Redesigning a minibinder against Thalassospira DinB

The target was the damage-inducible protein DinB from Thalassospira.

Target sequence: MNFNDYGRCMATFNSWQNSVLFDLCAQIGDLERRHDRGMFFGSIHNTLNHILYVDLRILTILRTGEAGPFEPTTIVADDFETLKAMRVEIDTEITEFVESTDHSWQDEIRELPFPDGVTRKLPRQLFLVQLFNHQTHHRSQITSELHKMGLDYGNTDVPYTPDLPLY

Starting minibinder: MLSSEEILEIAKKEKDPDLTLELIRKMLRDRKNFNSNDAAILEELYIIYFKLRFEQRKKEKKQ

This is the structural model for those sequences.
Amino acid sequence: MNFNDYGRCMATFNSWQNSVLFDLCAQIGDLERRHDRGMFFGSIHNTLNHILYVDLRILTILRTGEAGPFEPTTIVADDFETLKAMRVEIDTEITEFVESTDHSWQDEIRELPFPDGVTRKLPRQLFLVQLFNHQTHHRSQITSELHKMGLDYGNTDVPYTPDLPLY
Amino acid sequence: MLSSEEILEIAKKEKDPDLTLELIRKMLRDRKNFNSNDAAILEELYIIYFKLRFEQRKKEKKQ
């Protein structure tokens, strides 16, 4: 599996997992989404916003080689229906990016300052790996809460992804 | 060529999702080098675009 196949596979997996997750988050209602559960970002609502904010930021790095200032507690959309719609749009943008025929970006080395004060010299393709890694990490924080609430979030393994674009 | 700040101001004033997307695509197409401020503006433009598109689709469903 080459890196382009990896990107298409993970974008499809990511869209599937986000669709399942947001459907469950819709079912629990706004009060439960906003309830402070002691999560790293407090609530499911805040964690969903954080994932979307970081995705937008990483997608900007992938497209331009640069990022804006890092503000990890940013609330991109306070309204849940707006947030859900934006999740679908950003998943579409990620899919479009990985399906692009322009692959010149993958090997480009970028030198970027990080919030810990360290400037790192990294290949641009690592940020795509991080986009999917970061989403999986924070989705697991949310599915842990959903499990505690007695909700079944289904299978989260990559090979179970419907319609994998490997052919 | 319009500055990133001018592009953002146009998007905020016109509140048109099709125009905002076109401005985003032009910015990505025409710029050889981005700085951190340009990237921050692009991030904000996408947020504006997604919200405008959501509001457009919501109005169309009511019709």

Every structure and binding effect described here was computed, and none was measured.

The first mutant put valine in place of the binder's Ala11, serine in place of Asn35, histidine in place of Phe54 and glutamate in place of Lys61. Phe54 had rested against the target's Glu81, Thr82 and Ala85, Asn35 had grazed its Glu66, and the other two had no lasting contact. The mutant was predicted to gain affinity and became the template, the design on which further substitutions were made. His54 still lay against target Thr82 and Ala85, and the binder's Tyr46 now met target Glu93. A smaller, more polar ring may suit this partly polar patch, though none of the four changes was tested alone.

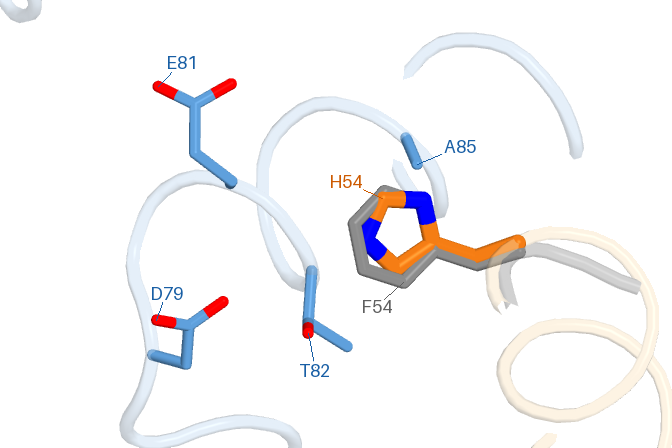
Histidine (orange) in place of the binder's Phe54 (gray), with target Asp79, Glu81, Thr82 and Ala85 in blue. Each close-up shows one of several predicted models, with close polar atoms joined by dashes; the text follows the consensus of the predictions, so the two can differ.

Next came glutamine in place of Arg25, valine in place of Phe34, threonine in place of Ser35 and serine in place of Ala39. Arg25 had formed a salt bridge with target Glu96, while the others lay along the target's Thr64, Glu66 and Ala67. In the model, this looked like a far worse binder than the template. No reliable bound structure emerged, so the cause was unclear, though losing the Phe34 ring may have contributed.

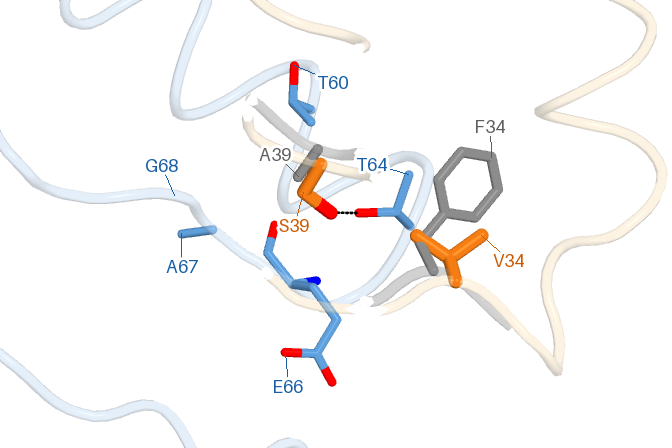
Serine in place of Ala39 and valine in place of Phe34, near target Thr64, Glu66 and Ala67.

Tyrosine in place of Arg25 was paired with aspartate in place of Phe50. Arg25 had reached target Glu96, and Phe50, on the binder's third helix, had nestled among the target's Met86, Glu89, Ile90 and Glu93. The predicted binding outlook was strongly negative. The binder could not be placed with confidence. Aspartate would strip away hydrophobic packing and bring a negative charge close to the target's glutamates, a plausible cause, although the change at position 25 could share the blame.

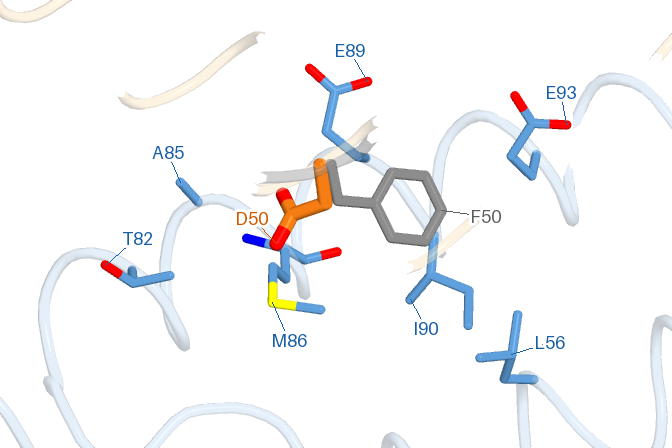
Aspartate in place of Phe50, laid onto the template's pose among target Met86, Glu89, Ile90 and Glu93.

Another mutant carried tyrosine in place of Glu43 and phenylalanine in place of Tyr49, both on the third helix. Glu43 had leaned on target Thr60 and hydrogen-bonded to the backbone of target Gly68, whereas Tyr49 only brushed target Glu89. The computed effect on binding was highly unfavorable. There was no dependable complex to inspect, but a bulky ring may have fitted poorly where the glutamate had met the target's loop.

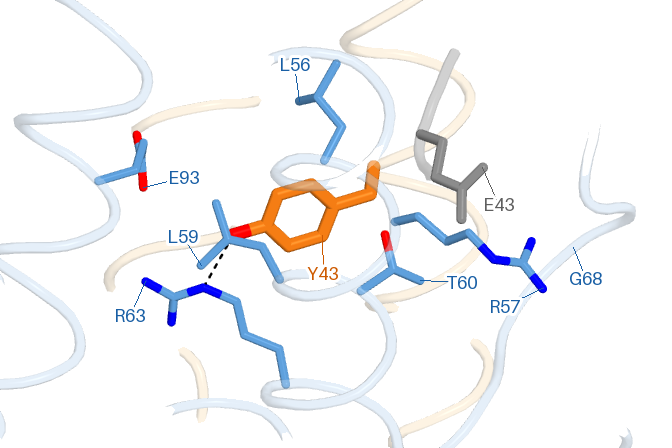
Tyrosine in place of Glu43, with target Leu56, Arg57, Thr60 and Gly68.

Glutamate in place of Ala39 was tried alone. This alanine, early in the third helix, had sat against the target's loop residues Glu66 and Ala67. The binder was predicted to lose much of its affinity, and it found no convincing position on the target. The spot probably has little room for a long side chain, and target Glu66 may also repel an added acid.

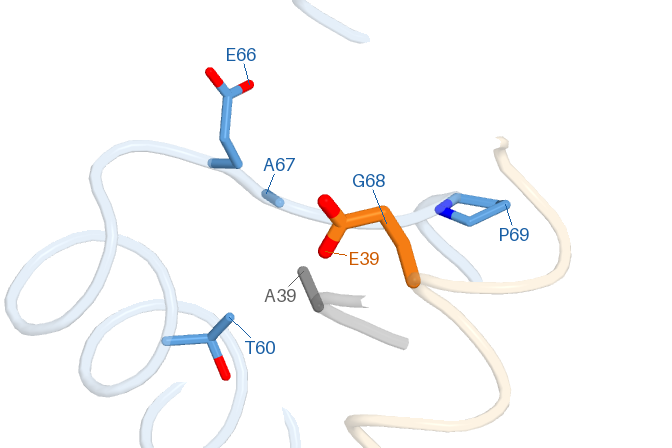
Glutamate in place of Ala39, beside target Glu66, Ala67 and Gly68.

The sixth mutant had lysine in place of Leu21, on the second helix, and lysine in place of Gln56, on the third. Neither old residue had touched the target consistently. This looked like a better binder than the template in the prediction, and both lysines were carried forward. Lys21 formed a salt bridge with target Glu93, while Lys56 made no lasting contact. The binder's Arg53 gained a salt bridge to target Glu89, although Arg25 let go of target Glu96 and Tyr46 of target Glu93. Extra positive charge plausibly complemented this acidic target helix.

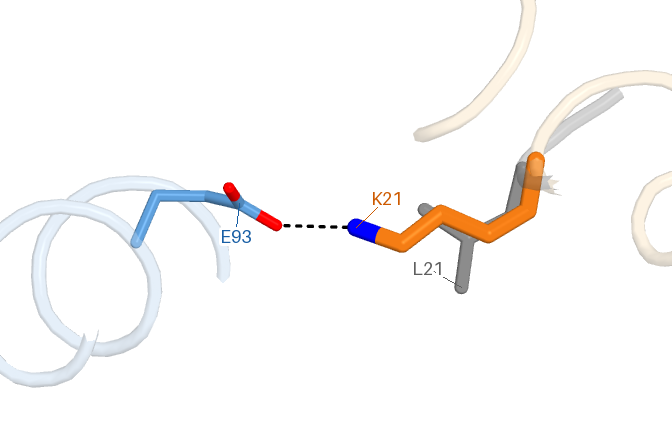
Lysine in place of Leu21, with target Glu93.

Leucine in place of Lys21 and asparagine in place of Ser35 then restored two starting residues, alongside serine in place of Glu43 and glutamate in place of His54. Lys21 had paired with target Glu93 and Ser35 had skimmed target Glu66. Glu43 had met the target's Arg57, Thr60 and Gly68, and His54 its Thr82 and Ala85. The modelled outlook for binding was much poorer. The binder shifted, with Glu54 hydrogen-bonding to the backbone of target Asp78 and Asp79, close to the negative charge of Asp78. Ser43 hardly reached the target, and despite new contacts elsewhere, the hold on target Glu66 and Ala67 loosened. Charge repulsion and a weaker grip on that loop may both have mattered.

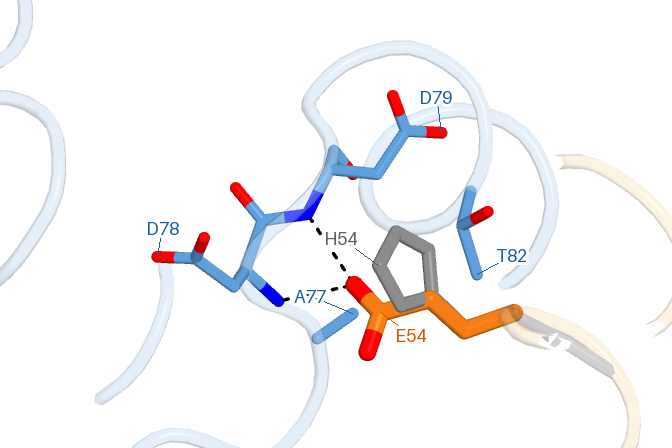
Glutamate in place of His54 near target Asp78, Asp79 and Thr82, with the old binder laid onto the new pose.

Arginine in place of Asn37 changed a residue near the start of the third helix that had no regular partner on the target. The predicted effect on binding was essentially nil, and the template was retained. Arg37 found no partner either. The salt bridge from Lys21 to target Glu93 disappeared, suggesting that this particular pairing was not essential.

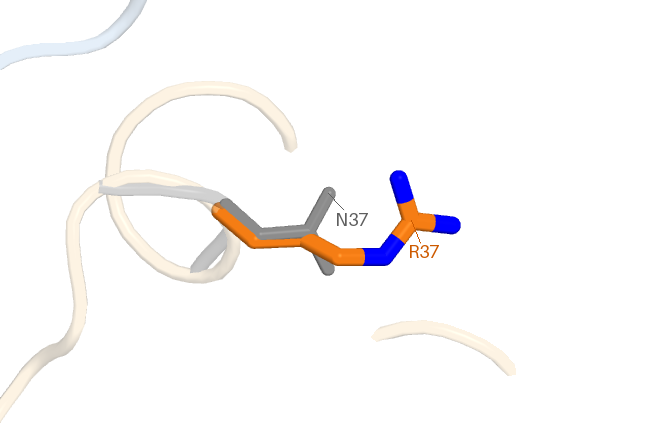
Arginine in place of Asn37, with no target residue near enough to draw.

The ninth mutant combined histidine in place of Leu28, serine in place of Phe34, methionine in place of Ile47 and isoleucine in place of Phe50. Leu28 had pressed on target Arg63, and Phe34 on target Thr64 and Glu66. Ile47 had covered the target's Leu56, Val76 and Met86, next to Phe50 on its Met86 and Ile90. Predicted affinity fell steeply, and no trustworthy arrangement of the two chains remained. Reshaping so many hydrophobic contacts at once probably spoiled the fit.

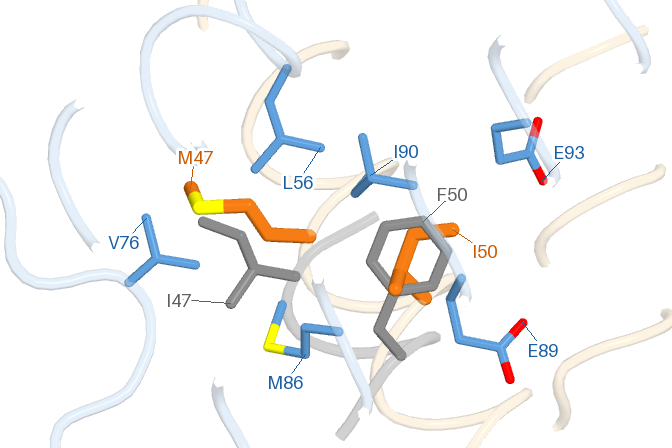
Isoleucine in place of Phe50 and methionine in place of Ile47, with target Leu56, Val76, Met86 and Ile90.

Tyrosine in place of Arg53 altered a side chain that both lay against target Glu89 and formed a salt bridge with it. As modelled, this looked like a worse binder than the template. Tyr53 still touched the glutamate but could not pair with its charge, which suggests that the arginine's charge was useful beyond its packing.

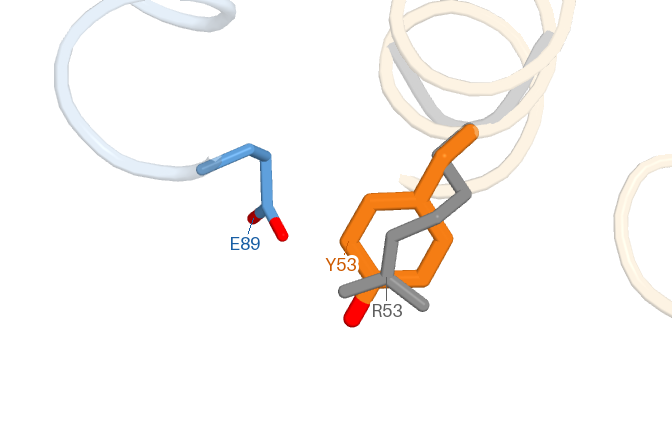
Tyrosine in place of Arg53, next to target Glu89.

Aspartate in place of Glu43 shortened the side chain by one carbon and kept its charge. The glutamate had rested on target Arg57 and Thr60 and bonded to the backbone of target Gly68. The computed binding outlook was positive, and this mutant became the template. Asp43 traded those contacts for a hydrogen bond to target Thr60, and the binder's Tyr46 settled against target Arg63. The shorter acid may have let this part of the helix sit more snugly.

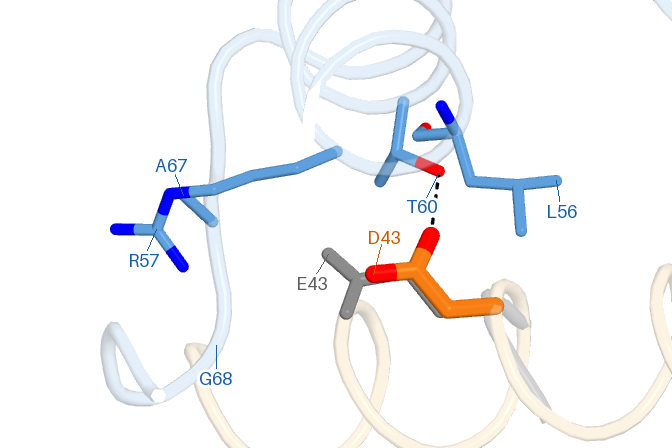
Aspartate in place of Glu43, with target Arg57, Thr60 and Gly68.

Tyrosine in place of Phe34 came with histidine in place of Phe50. Phe34, in a binder loop, had covered target Thr64 and Glu66, and Phe50 the target's Met86, Glu89, Ile90 and Glu93. The expected effect on binding was unfavorable. Both new rings kept those neighbors, His50 added a hydrogen bond to target Glu93, and the binder's Lys51 reached target Ala77. The contacts alone did not explain the decline, though burying more polar rings may have cost more than the new bond repaid.

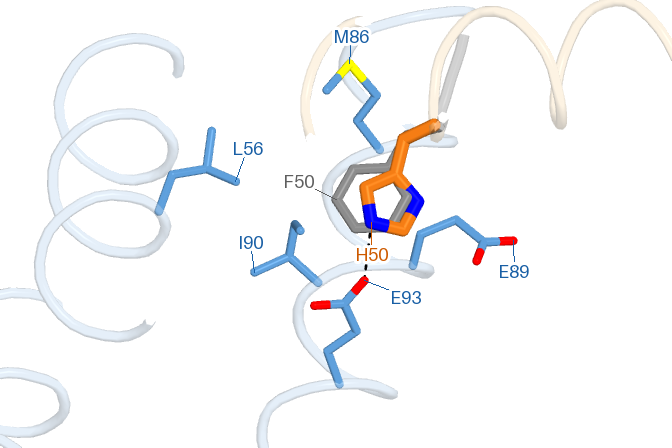
Histidine in place of Phe50, among target Met86, Glu89, Ile90 and Glu93.

Tyrosine in place of Phe34 appeared again, now with threonine in place of Asp43, isoleucine in place of Lys51 and alanine in place of Arg53. Phe34 had touched target Thr64 and Glu66, Asp43 target Thr60, and Arg53 target Glu89. Lys51 had hydrogen-bonded to the backbone of target Val76 while lying across target Thr82 and Met86. The binder was predicted to lose a great deal of affinity. Tyr34 and Thr43 preserved their predecessors' contacts, but Ile51 made only glancing ones, Ala53 made none, and Ile47 slipped off target Met86. Losing the two long, basic side chains was a likely contributor.

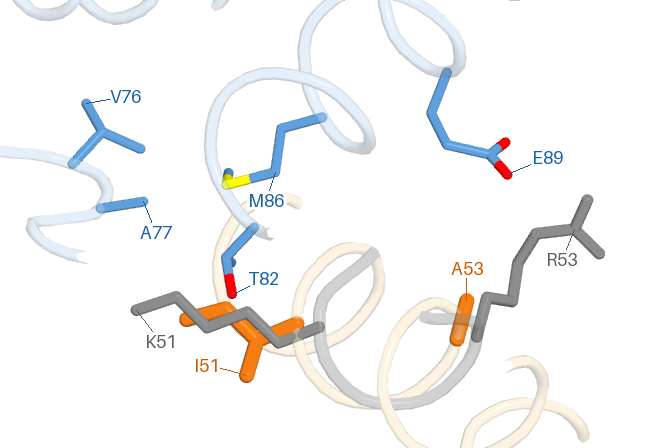
Isoleucine in place of Lys51 and alanine in place of Arg53, with target Val76, Thr82, Met86 and Glu89.

The next mutant had tryptophan in place of Phe34, methionine in place of Asp43, valine in place of Tyr46 and tyrosine in place of Phe50. Asp43 and Tyr46 had hydrogen-bonded to target Thr60 and Arg63 respectively, while the phenylalanines covered the patches around target Thr64 and Met86. The prediction made this look like a much weaker binder than the template. Trp34 held its place, Met43 spread over the target's Tyr53, Leu56, Arg57 and Thr60, and Tyr50 bonded to target Glu93. However, the hydrogen bonds to Thr60 and Arg63 were gone, and Lys51 lifted off target Thr82 and Met86. The new contacts apparently could not make up for those losses.

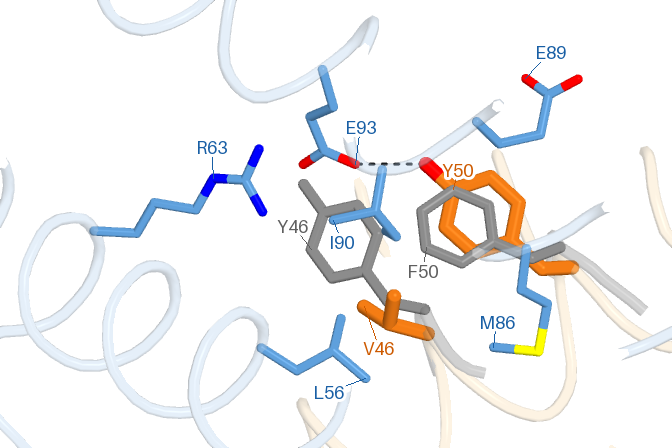
Tyrosine in place of Phe50 and valine in place of Tyr46, with target Leu56, Arg63, Met86 and Glu93.

Valine in place of Ile47 trimmed a carbon from the side chain facing the target's Leu56, Val76 and Met86. The predicted binding outlook was neutral, and isoleucine stayed in the template. Val47 lost target Leu56 but kept Val76 and Met86, which seemed to be enough hydrophobic contact for this position.

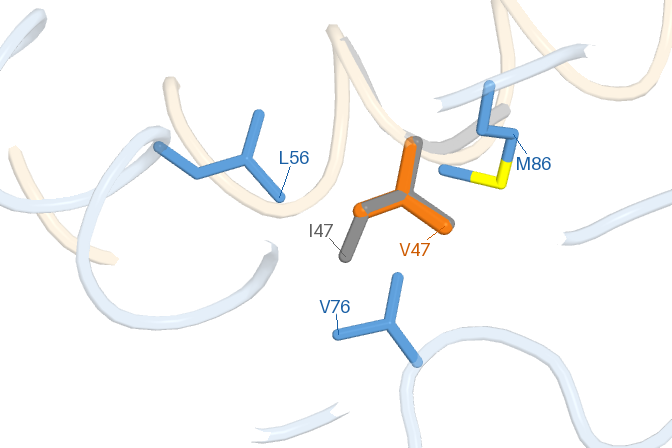
Valine in place of Ile47, facing target Leu56, Val76 and Met86.

Arginine in place of Lys51 exchanged one basic residue for another, where lysine had bonded to the backbone of target Val76 and touched target Thr82 and Met86. The computed effect on binding was negligible, so the template was unchanged. Arg51 kept the backbone bond and the contact with Met86, although it left Thr82 and the binder's Ile47 lost touch with Met86. Either long hydrogen-bond donor appeared able to serve here.

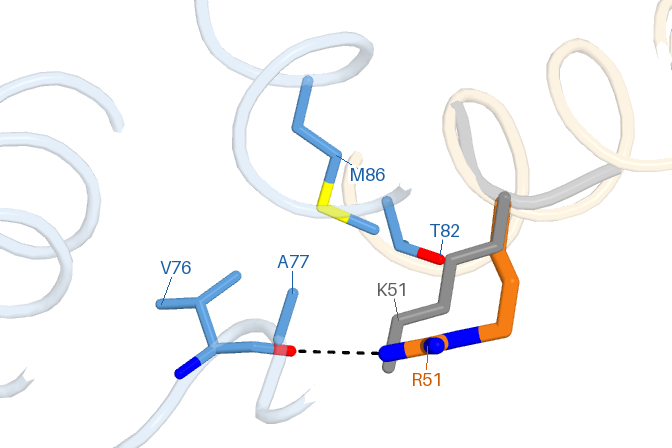
Arginine in place of Lys51, with target Val76, Ala77, Thr82 and Met86.

Alanine in place of Leu28 was combined with glutamine in place of Phe34, isoleucine in place of Tyr46 and tyrosine in place of His54. Leu28 and Tyr46 had both engaged target Arg63, Phe34 target Thr64 and Glu66, and His54 target Thr82 and Ala85. Modelled affinity dropped sharply, and the binder's position became uncertain. Removing so much packing around target Arg63 and Thr64 was a plausible cause, but the effect of Tyr54 could not be separated out.

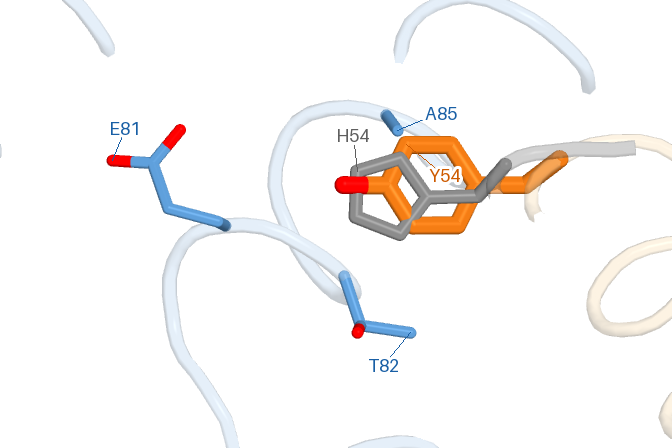
Tyrosine in place of His54, near target Glu81, Thr82 and Ala85.

The best design overall was the template that arose with aspartate in place of Glu43. It also carried Val11, Lys21, Ser35, His54, Lys56 and Glu61 from earlier mutants. It was predicted to bind far better than the starting design, and its interface was modelled with confidence.

Final sequence: MLSSEEILEIVKKEKDPDLTKELIRKMLRDRKNFSSNDAAILDELYIIYFKLRHEKRKKEEKQ

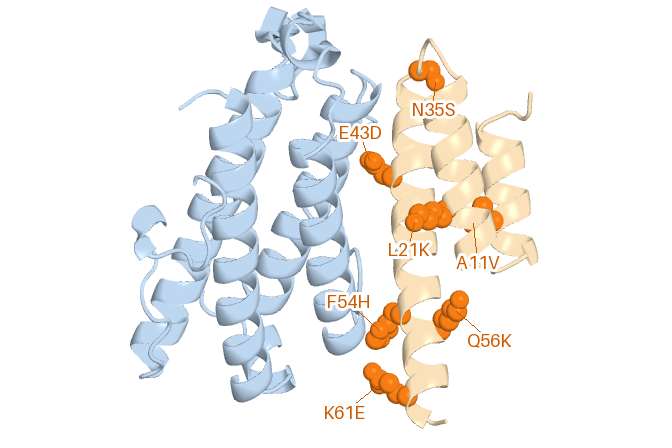
The final complex, with the target in pale blue, the binder in pale orange and the side chains that differ from the start as orange spheres.

Against this target, the predictions favored an interface carried mainly by the binder's third helix. At its center, Phe50 and Ile47 covered the hydrophobic surface formed by target Leu56, Val76, Met86 and Ile90. Valine was tolerated at position 47, but every mutant that replaced Phe50 fared worse, always alongside other substitutions. The same was true of Leu28 and Tyr46, which met target Arg63, and of Phe34, which covered target Thr64 and Glu66.

Around that center, the predictions favored a small alanine at position 39 against the target's loop, where the binder's Ser36 bonded to the backbone, and a short aspartate at 43 to hydrogen-bond with target Thr60. Position 51 accepted lysine or arginine to reach the backbone of target Val76, and histidine at 54 sat against target Thr82 and Ala85. Positive charge suited the target's acidic helix, with Arg53 and Arg57 both pairing with target Glu89. The models argued against a long acid at position 39 and against giving up the charge at 53. Less directly, they also disfavored acids at 50 or 54, bulky side chains at 43, and more polar rings in place of the two interface phenylalanines, even when those offered an extra hydrogen bond.